Antibody mutants against CutA: problems and solutions

The target is the cation tolerance protein CutA, from Gammaproteobacteria.

Target sequence: MTKAILILCSCPGQIAAEQLAKTLVDSKYAACVTILPTVTSVYRWNDSIETANESLLLIKTNSKHYQALEDTIKQQHPYAIPEIIALPIEHGLASYLSWIEQCTDL

Starting antibody, VH and VL, each numbered sequentially: VH: QVQLQESGPGLVAPSQSLSITCTVSGFSLTSYFVNWVRQPPGKGLEWLGMIDHKGNTKYNSALKSRLSISKDNSKSQVFLKMNSLHTDDTARYYCARTDDGRIDYWGQGTTLTVSS VL: DIVLTQSPASLSASVGETVTITCRASGNVYTGLAWYQQKQGKSPQLLVYYISLLADGVPSRFSGSGSGTQYSLKINSLQPDDFGSYYCQHFGSNSSTFGGGTKLEIK

Backbone model:
Amino acid sequence: MTKAILILCSCPGQIAAEQLAKTLVDSKYAACVTILPTVTSVYRWNDSIETANESLLLIKTNSKHYQALEDTIKQQHPYAIPEIIALPIEHGLASYLSWIEQCTDL
Amino acid sequence: QVQLQESGPGLVAPSQSLSITCTVSGFSLTSYFVNWVRQPPGKGLEWLGMIDHKGNTKYNSALKSRLSISKDNSKSQVFLKMNSLHTDDTARYYCARTDDGRIDYWGQGTTLTVSS
Amino acid sequence: DIVLTQSPASLSASVGETVTITCRASGNVYTGLAWYQQKQGKSPQLLVYYISLLADGVPSRFSGSGSGTQYSLKINSLQPDDFGSYYCQHFGSNSSTFGGGTKLEIK
């Protein structure tokens, strides 16, 4: 088990995603944020199935920053209930994992 | 062309309830958020709440106990309900769209007067 | 909730002058800040969002800046059409709020 985590966070569009990514990297709460510019979300609303286009952030960081990262996201995120889900990174290239640590060393 | 239009009762007595409808065109409520904002005569803007594309709501904490926002995606309508009206609730009420973290289009607003 | 304090509450200026309106937040708003213009009798219109991004059709003489708790809207070379009220707005997952407004009048 590494100390690195991958956080999934959806945004309403590319502009919101880029602004949030810049905030997280600038604050050193994230080493890197990859943006998937268009994903389709499928959900239920009022007994019908709806779809929406969103952007998805893939946030790479140290697990020790999760709570600060979550708080930062909530402070500027346009959704009332933002998707913020952390996954542990079990394995990774050693030099890349070291780079994540260096970028997020506050 | 993106448009939002508010429709409401105009005049309501104190202690009654307000119901305003925002009818939208040129975009889908499954992809955009709608905000409610009011402006008392001669005063500034006050955010009331919003409903996102998934139907989740958030409200101005000072007014939360009296507000309800809902929508009907198939009719392209968003609804604002406010209970227990006071004369201080007299204002112009706007609905406004959020796109990608910004309020980019506003309705013309509808005036509500709360008076005996 | 974040409280936004705008200053000045009102301002008189001449055509051609440069003015700056400030918005102070009670906590860090990061990039969740926008500016709106409202002319008398009209609906508000977006000027600037995410601190410094100009909305479509807004002339480059408008600019936004700031970080942390201090934000500004600058209007270079005031035009007759710029007089009206200006509001800052913050948004986040819990709530949104507007500043108290700044009225810009012709001197």

Every structure and every verdict below is a computed prediction of how the two proteins meet, and none of it has been measured in a laboratory.

1. Problem: The first mutant carries VH N56I, in CDR-H2, and VL S93Y, in CDR-L3. Tell me plainly whether this pair helps or harms the binder's predicted binding.
Solution: Harms, and by a large margin in the prediction; the starting design stays the best design so far. VH N56 rests on target I81, and I56 still does, adding A80. VL S93 pairs backbone to backbone with target K74 and H77, and its side chain hydrogen-bonds to the backbone of K74. Y93 keeps only the backbone bond to K74. Perhaps the bulky ring disturbs this close pairing, though the two mutations are not separated.

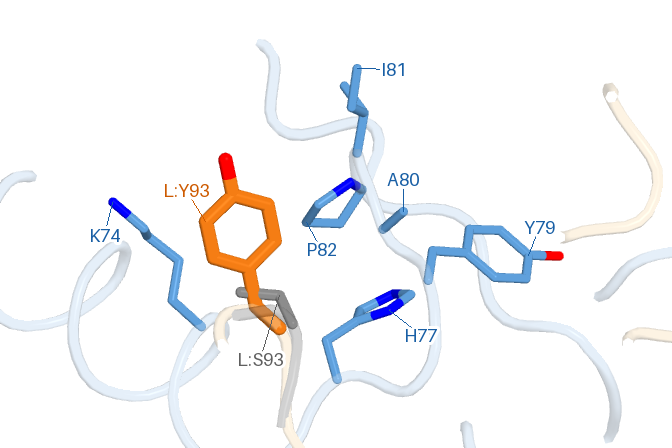
VL S93Y, with the old side chain gray, the new one orange and target residues K74, H77, Y79, A80, I81 and P82 blue. Each close-up shows one of several predicted models, with close polar atoms joined by dashes; some don't hold up in repeat predictions, and the text doesn't count them.

2. Problem: The next mutant returns to the starting design and carries VH T30F, in CDR-H1, and VH R102M, in CDR-H3. Could I trouble you to assess whether these mutations turn it into a better or a worse binder?
Solution: Neither; it is predicted to stay comparable, and the starting design is kept. T30 makes a backbone hydrogen bond to target Y43 and sits against E50; F30 keeps only the E50 contact. R102 grazes I15, and M102 has no steady partner. Elsewhere, VL T31 gains a backbone bond to Q76, which may offset the loss.

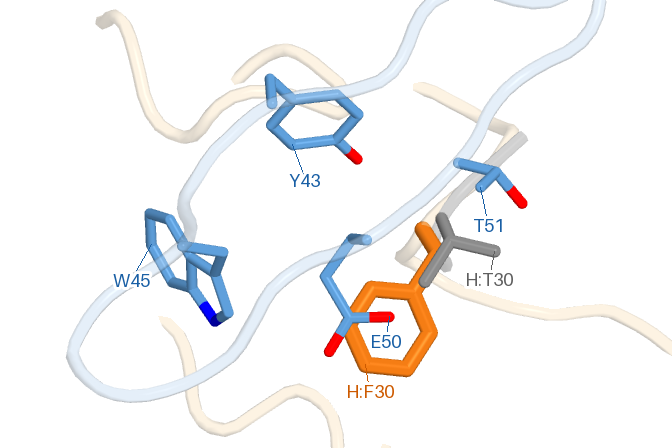
VH T30F beside target residues Y43, W45, E50 and T51.

3. Problem: Still from the starting design, this mutant carries VH D52V, in CDR-H2, and VL L53G, in CDR-L2. I'm sorry to bother you, but is this a favourable change for binding the target?
Solution: No, strongly unfavourable by prediction, and the starting design remains the best so far. D52 only grazes target A80, and L53 only grazes I15 and Q19. In the mutant, neither position can be placed with confidence against the target. Such slight contacts don't explain so large a drop, and the pair leaves open which mutation matters more.

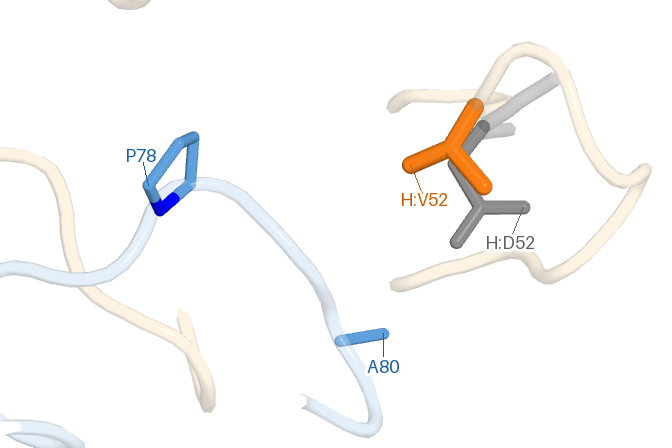
VH D52V beside target residues P78 and A80.

4. Problem: The next mutant of the starting design carries VH H53L, in CDR-H2, and VL N94E, in CDR-L3. If it isn't too much trouble, is this likely to hurt the interaction with the target?
Solution: No, it should actually help, according to the prediction, and this mutant becomes the best design so far. L53 keeps H53's backbone bond to target Y43 and its contact with Y79. N94 merely grazes K74, whereas E94 forms a salt bridge with it. Opposite charges plausibly contribute, but H53L comes along too. VH T30 loses its backbone bond to Y43, while VH F33 gains contact with P12 and VH D100 bonds to the backbone of Q14.

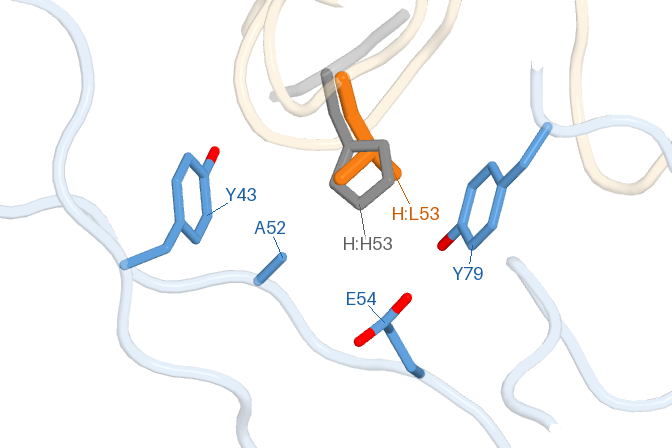
VH H53L beside target residues Y43, A52, E54 and Y79.

5. Problem: Building on that design, a mutant carries VH K58A, in CDR-H2, and VL S93A, in CDR-L3. Does this pair help or harm the predicted binding?
Solution: Neither, really; the prediction is about level, and the mutations are not carried forward. A58 still sits against target A80, as K58 does. A93 gives up the side-chain bond to the backbone of K74 but keeps the backbone pairing with K74 and H77. That small residue probably fits because the pairing survives. VL E94 also gains a backbone bond with A80, while VH F33 loses P12.

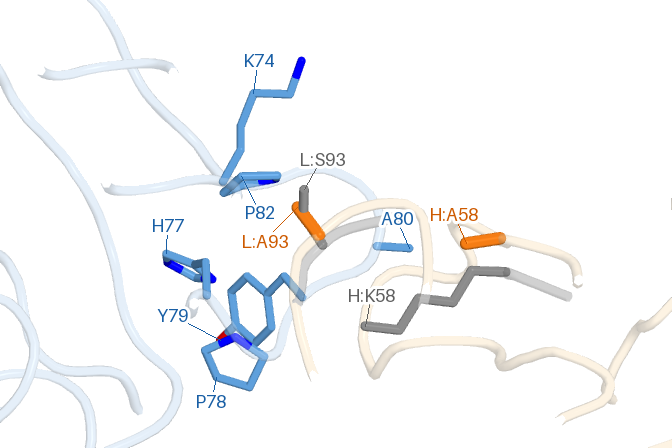
VL S93A and VH K58A beside target residues K74, H77, P78, Y79, A80 and P82.

6. Problem: From the same best design, a mutant carries VH T30N, in CDR-H1, and VL S93K, in CDR-L3. Is it a better or a worse binder?
Solution: A worse binder, by prediction; the best design so far is unchanged. N30 gains a side-chain bond to the backbone of target T51, and VH N73 gains one to E50. K93, however, loses all of S93's hydrogen bonds to K74 and H77 and lies against K74 and Q75. A positive lysine facing target K74 is a likely handicap, though T30N may also contribute.

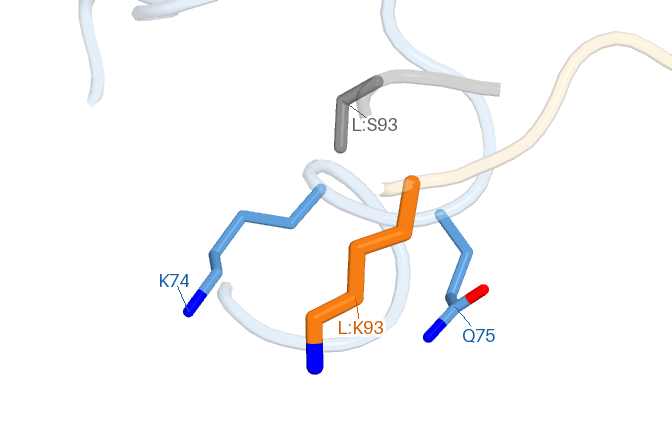
VL S93K beside target residues K74 and Q75, with the old binder laid onto the new pose.

7. Problem: Again from the best design, a mutant carries VH K58R, in CDR-H2, and VL L53A, in CDR-L2. Is this a favourable change for binding the target?
Solution: No, it is predicted to be unfavourable, and the best design stays. K58 sits firmly against target A80; R58 spreads light touches over H77, P78, Y79 and A80. L53's light touch on I15 and Q19 disappears with A53. Shrinking that greasy side chain may cost some contact, but the mutations are not isolated. VH N73 also loses W45, and VL Y30 loses Q76.

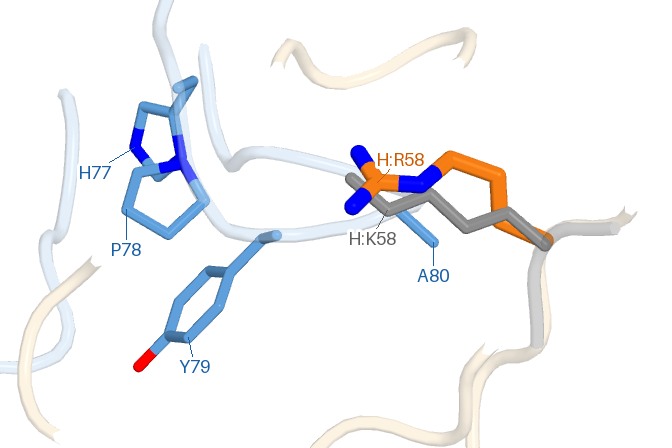
VH K58R beside target residues H77, P78, Y79 and A80.

8. Problem: The next mutant of the best design carries VL T31N, in CDR-L1, and VL Y50W, in CDR-L2. Is it likely to hurt the interaction with the target?
Solution: Yes, it likely hurts it, the prediction says, and the best design is kept. T31 hydrogen-bonds to target Q76; N31 turns instead to Q19 and T23. Y50 lies against I15, A16 and Q19, whereas W50 loses I15 and reaches Q76. The larger tryptophan may fit this patch less well, but T31N could share the blame.

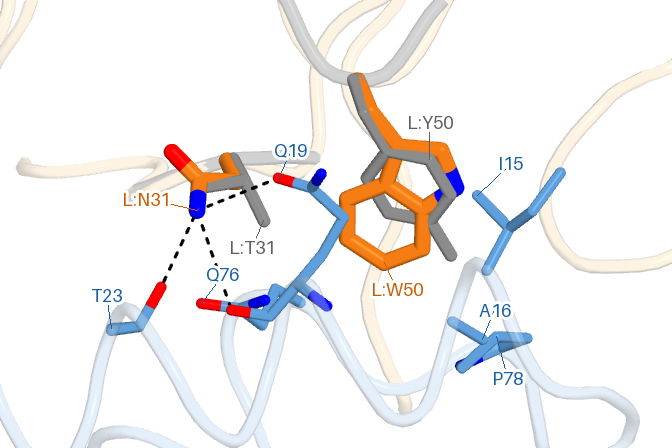
VL Y50W and VL T31N beside target residues I15, A16, Q19, T23, Q76 and P78.

9. Problem: From the same design, a mutant carries VH D100R, in CDR-H3, and VL T31D, in CDR-L1. Does it help or harm the predicted binding?
Solution: Harms, with a large predicted loss; the best design remains. D100's side chain bonds to the backbone of target G13, Q14, I15 and A16, while T31 bonds to Q76. With R100 and D31, neither contact can be placed confidently. Trading a small acidic group for a long, positive one probably suits this backbone-lined site poorly, though T31D is a second possible cause.

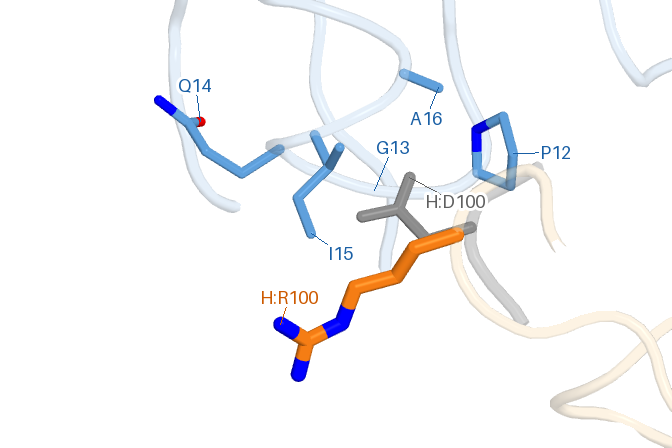
VH D100R beside target residues P12, G13, Q14, I15 and A16, with the variant laid onto the earlier design's pose.

10. Problem: The following mutant of the best design carries VH R102Y, in CDR-H3, and VL G32A, in CDR-L1. Is it a better or a worse binder?
Solution: A better binder, by prediction, and it becomes the best design so far. Y102 grazes target I15 just as R102 does. A32 settles against Q76, which G32 only grazes; its added methyl group may help. VL T31 also gains a bond to Q19, and VL I2 reaches Q75. In exchange, VL Y30 and F91 loosen from Q76, and F91 from P78. The pair shares the credit.

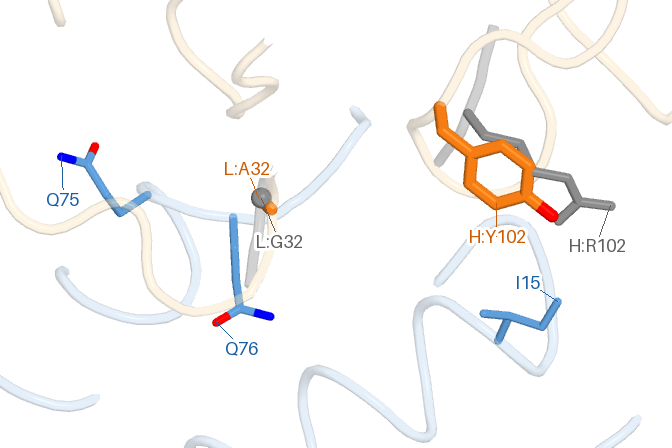
VL G32A and VH R102Y beside target residues I15, Q75 and Q76.

11. Problem: Building on that design, a mutant carries VL T31S, in CDR-L1, and VL Y50F, in CDR-L2. Is this a favourable change?
Solution: No, it is predicted to be unfavourable, so the best design stands. S31 keeps the bond to target Q76 but loses the one to Q19. F50 still covers I15, A16 and Q19, so its listed contacts don't show a cost. The lost Q19 bond may matter, as may the tyrosine hydroxyl that F50 lacks. VH D100 also loses its bond to the backbone of G13.

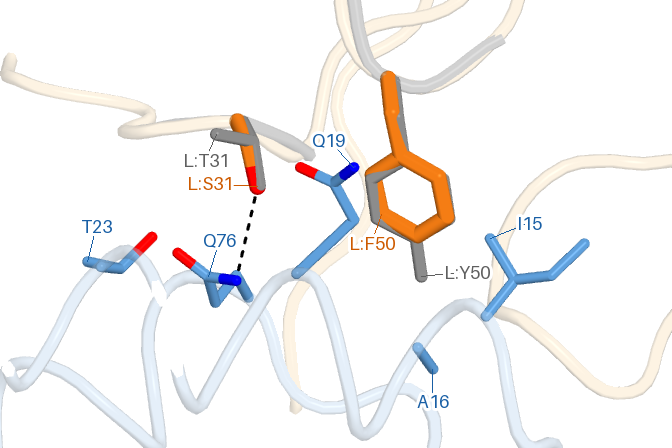
VL Y50F and VL T31S beside target residues I15, A16, Q19, T23 and Q76.

12. Problem: Another mutant of the best design carries VL F91W and VL S93R, both in CDR-L3. Is it likely to hurt the interaction with the target?
Solution: Yes, it likely hurts it, and severely by prediction; nothing is carried forward. W91 grazes target Q75 and Q76 much as F91 does. R93 loses S93's hydrogen bonds to K74 and H77 and puts a positive charge near positive K74. That repulsion is a plausible reason, though F91W is not cleared. VL H90 also loses its bond to the backbone of Q75.

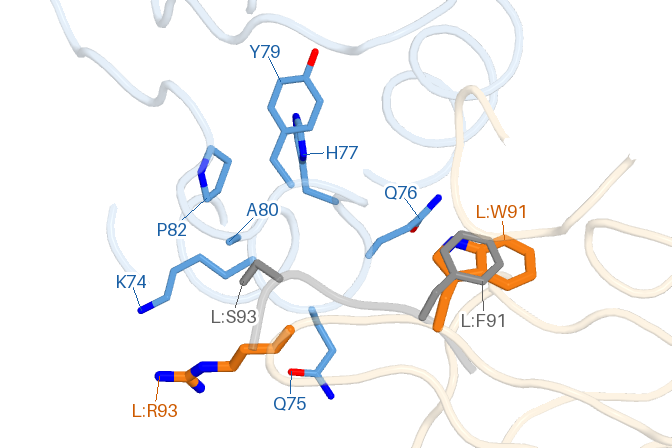
VL S93R and VL F91W beside target residues K74, Q75, Q76, H77, Y79, A80 and P82.

13. Problem: The next mutant of the best design carries VH F33G, in CDR-H1, and VH D100E, in CDR-H3. Does this help or harm the predicted binding?
Solution: Helps, according to the prediction, and this mutant becomes the best design so far. G33 abandons F33's contacts with target P12, P78 and Y79. E100 keeps the acidic group on a longer side chain, which touches P12, G13 and I15 and bonds to the backbone of Q14, I15 and A16. That extra reach may outweigh the lost ring, but the two effects are not separated.

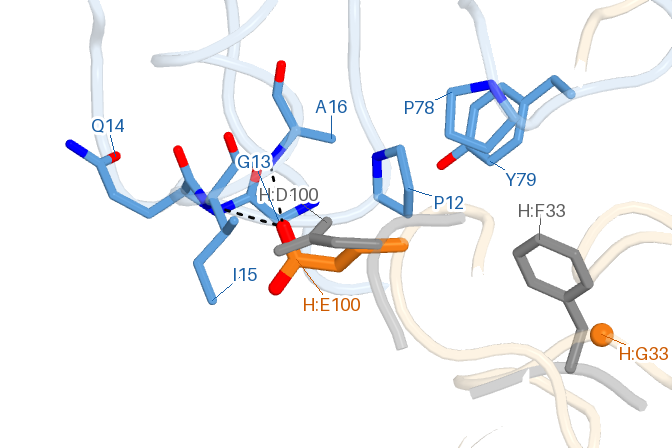
VH D100E and VH F33G beside target residues P12, G13, Q14, I15, A16, P78 and Y79.

14. Problem: From this newer design, a mutant carries VH T30S, in CDR-H1, and VH K58A, in CDR-H2. Is it a better or a worse binder?
Solution: Neither; it is predicted to stay comparable, and the best design is retained. T30 only grazes target Y43, E50, T51 and A52, while S30 gains a backbone bond to Y43 and sits against E50. A58 touches A80 more lightly than K58, and VL T31 loses its contact with Q19. These gains and losses may roughly balance.

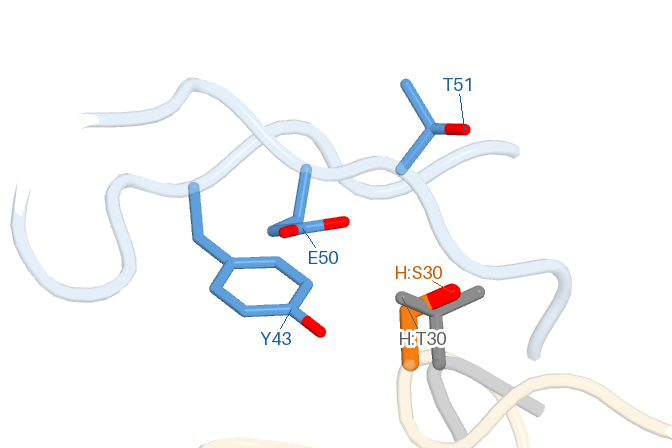
VH T30S beside target residues Y43, E50 and T51.

15. Problem: One more mutant of the best design carries VH N56H, in CDR-H2, and VH E100Q, in CDR-H3. Is this a favourable change for binding the target?
Solution: Neutral by prediction, neither favourable nor harmful, and the best design is kept. H56 still sits against target I81. Q100 preserves E100's side-chain bonds to the backbone of Q14, I15 and A16, and adds contact with A16. Glutamine is similar in size and still polar, which probably explains why losing the charge costs little.

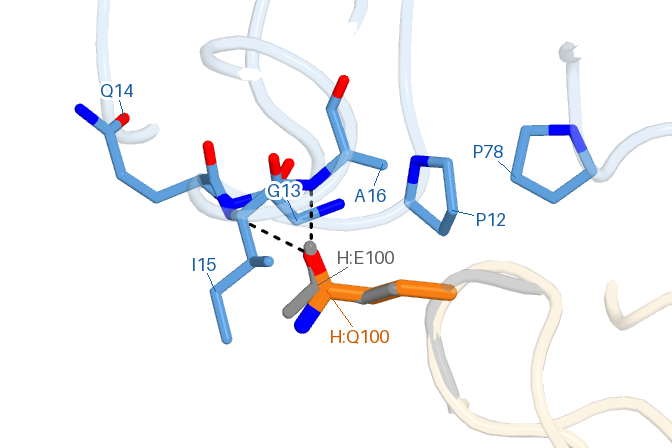
VH E100Q beside target residues P12, G13, Q14, I15, A16 and P78.

The overall best is therefore the mutant from problem 13, predicted to bind far better than the starting design. It combines VH F33G, H53L, D100E and R102Y with VL G32A and N94E.

Final antibody, VH and VL: VH: QVQLQESGPGLVAPSQSLSITCTVSGFSLTSYGVNWVRQPPGKGLEWLGMIDLKGNTKYNSALKSRLSISKDNSKSQVFLKMNSLHTDDTARYYCARTDEGYIDYWGQGTTLTVSS VL: DIVLTQSPASLSASVGETVTITCRASGNVYTALAWYQQKQGKSPQLLVYYISLLADGVPSRFSGSGSGTQYSLKINSLQPDDFGSYYCQHFGSESSTFGGGTKLEIK

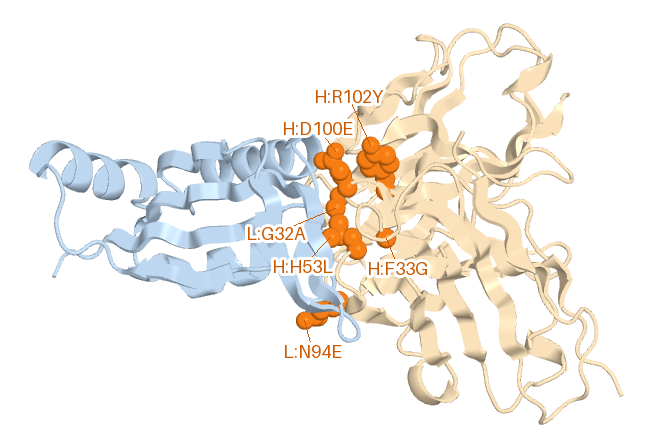
The whole final complex, with the target pale blue, the binder pale orange and the side chains that differ from the start shown as orange spheres.

What does this target want from a binder? At VH 100, the predictions favor a polar side chain that hydrogen-bonds to the backbone of target residues 14 to 16: glutamate and glutamine look alike, while arginine appears in a mutant that fares far worse. At VL 93, they favor a small residue that leaves the backbone pairing with K74 and H77 intact. Serine and alanine serve, whereas tyrosine, lysine and arginine all come with losses. Next door, an acidic VL E94 suits K74, though its benefit arrives together with VH H53L.

At VL 50, tyrosine is the safest choice against I15, A16 and Q19, and at VL 31, threonine is the safest partner for Q19 and Q76; their replacements always lose, but never alone. VL L53 is best left alone for the same reason. VH K54, never changed, pairs its positive charge with target E54. VH 30 and 58 look more forgiving: serine or phenylalanine at 30 and alanine at 58 appear in mutants that hold level. Above all, the predictions favor avoiding added positive charge near K74 and bulk at VL 93.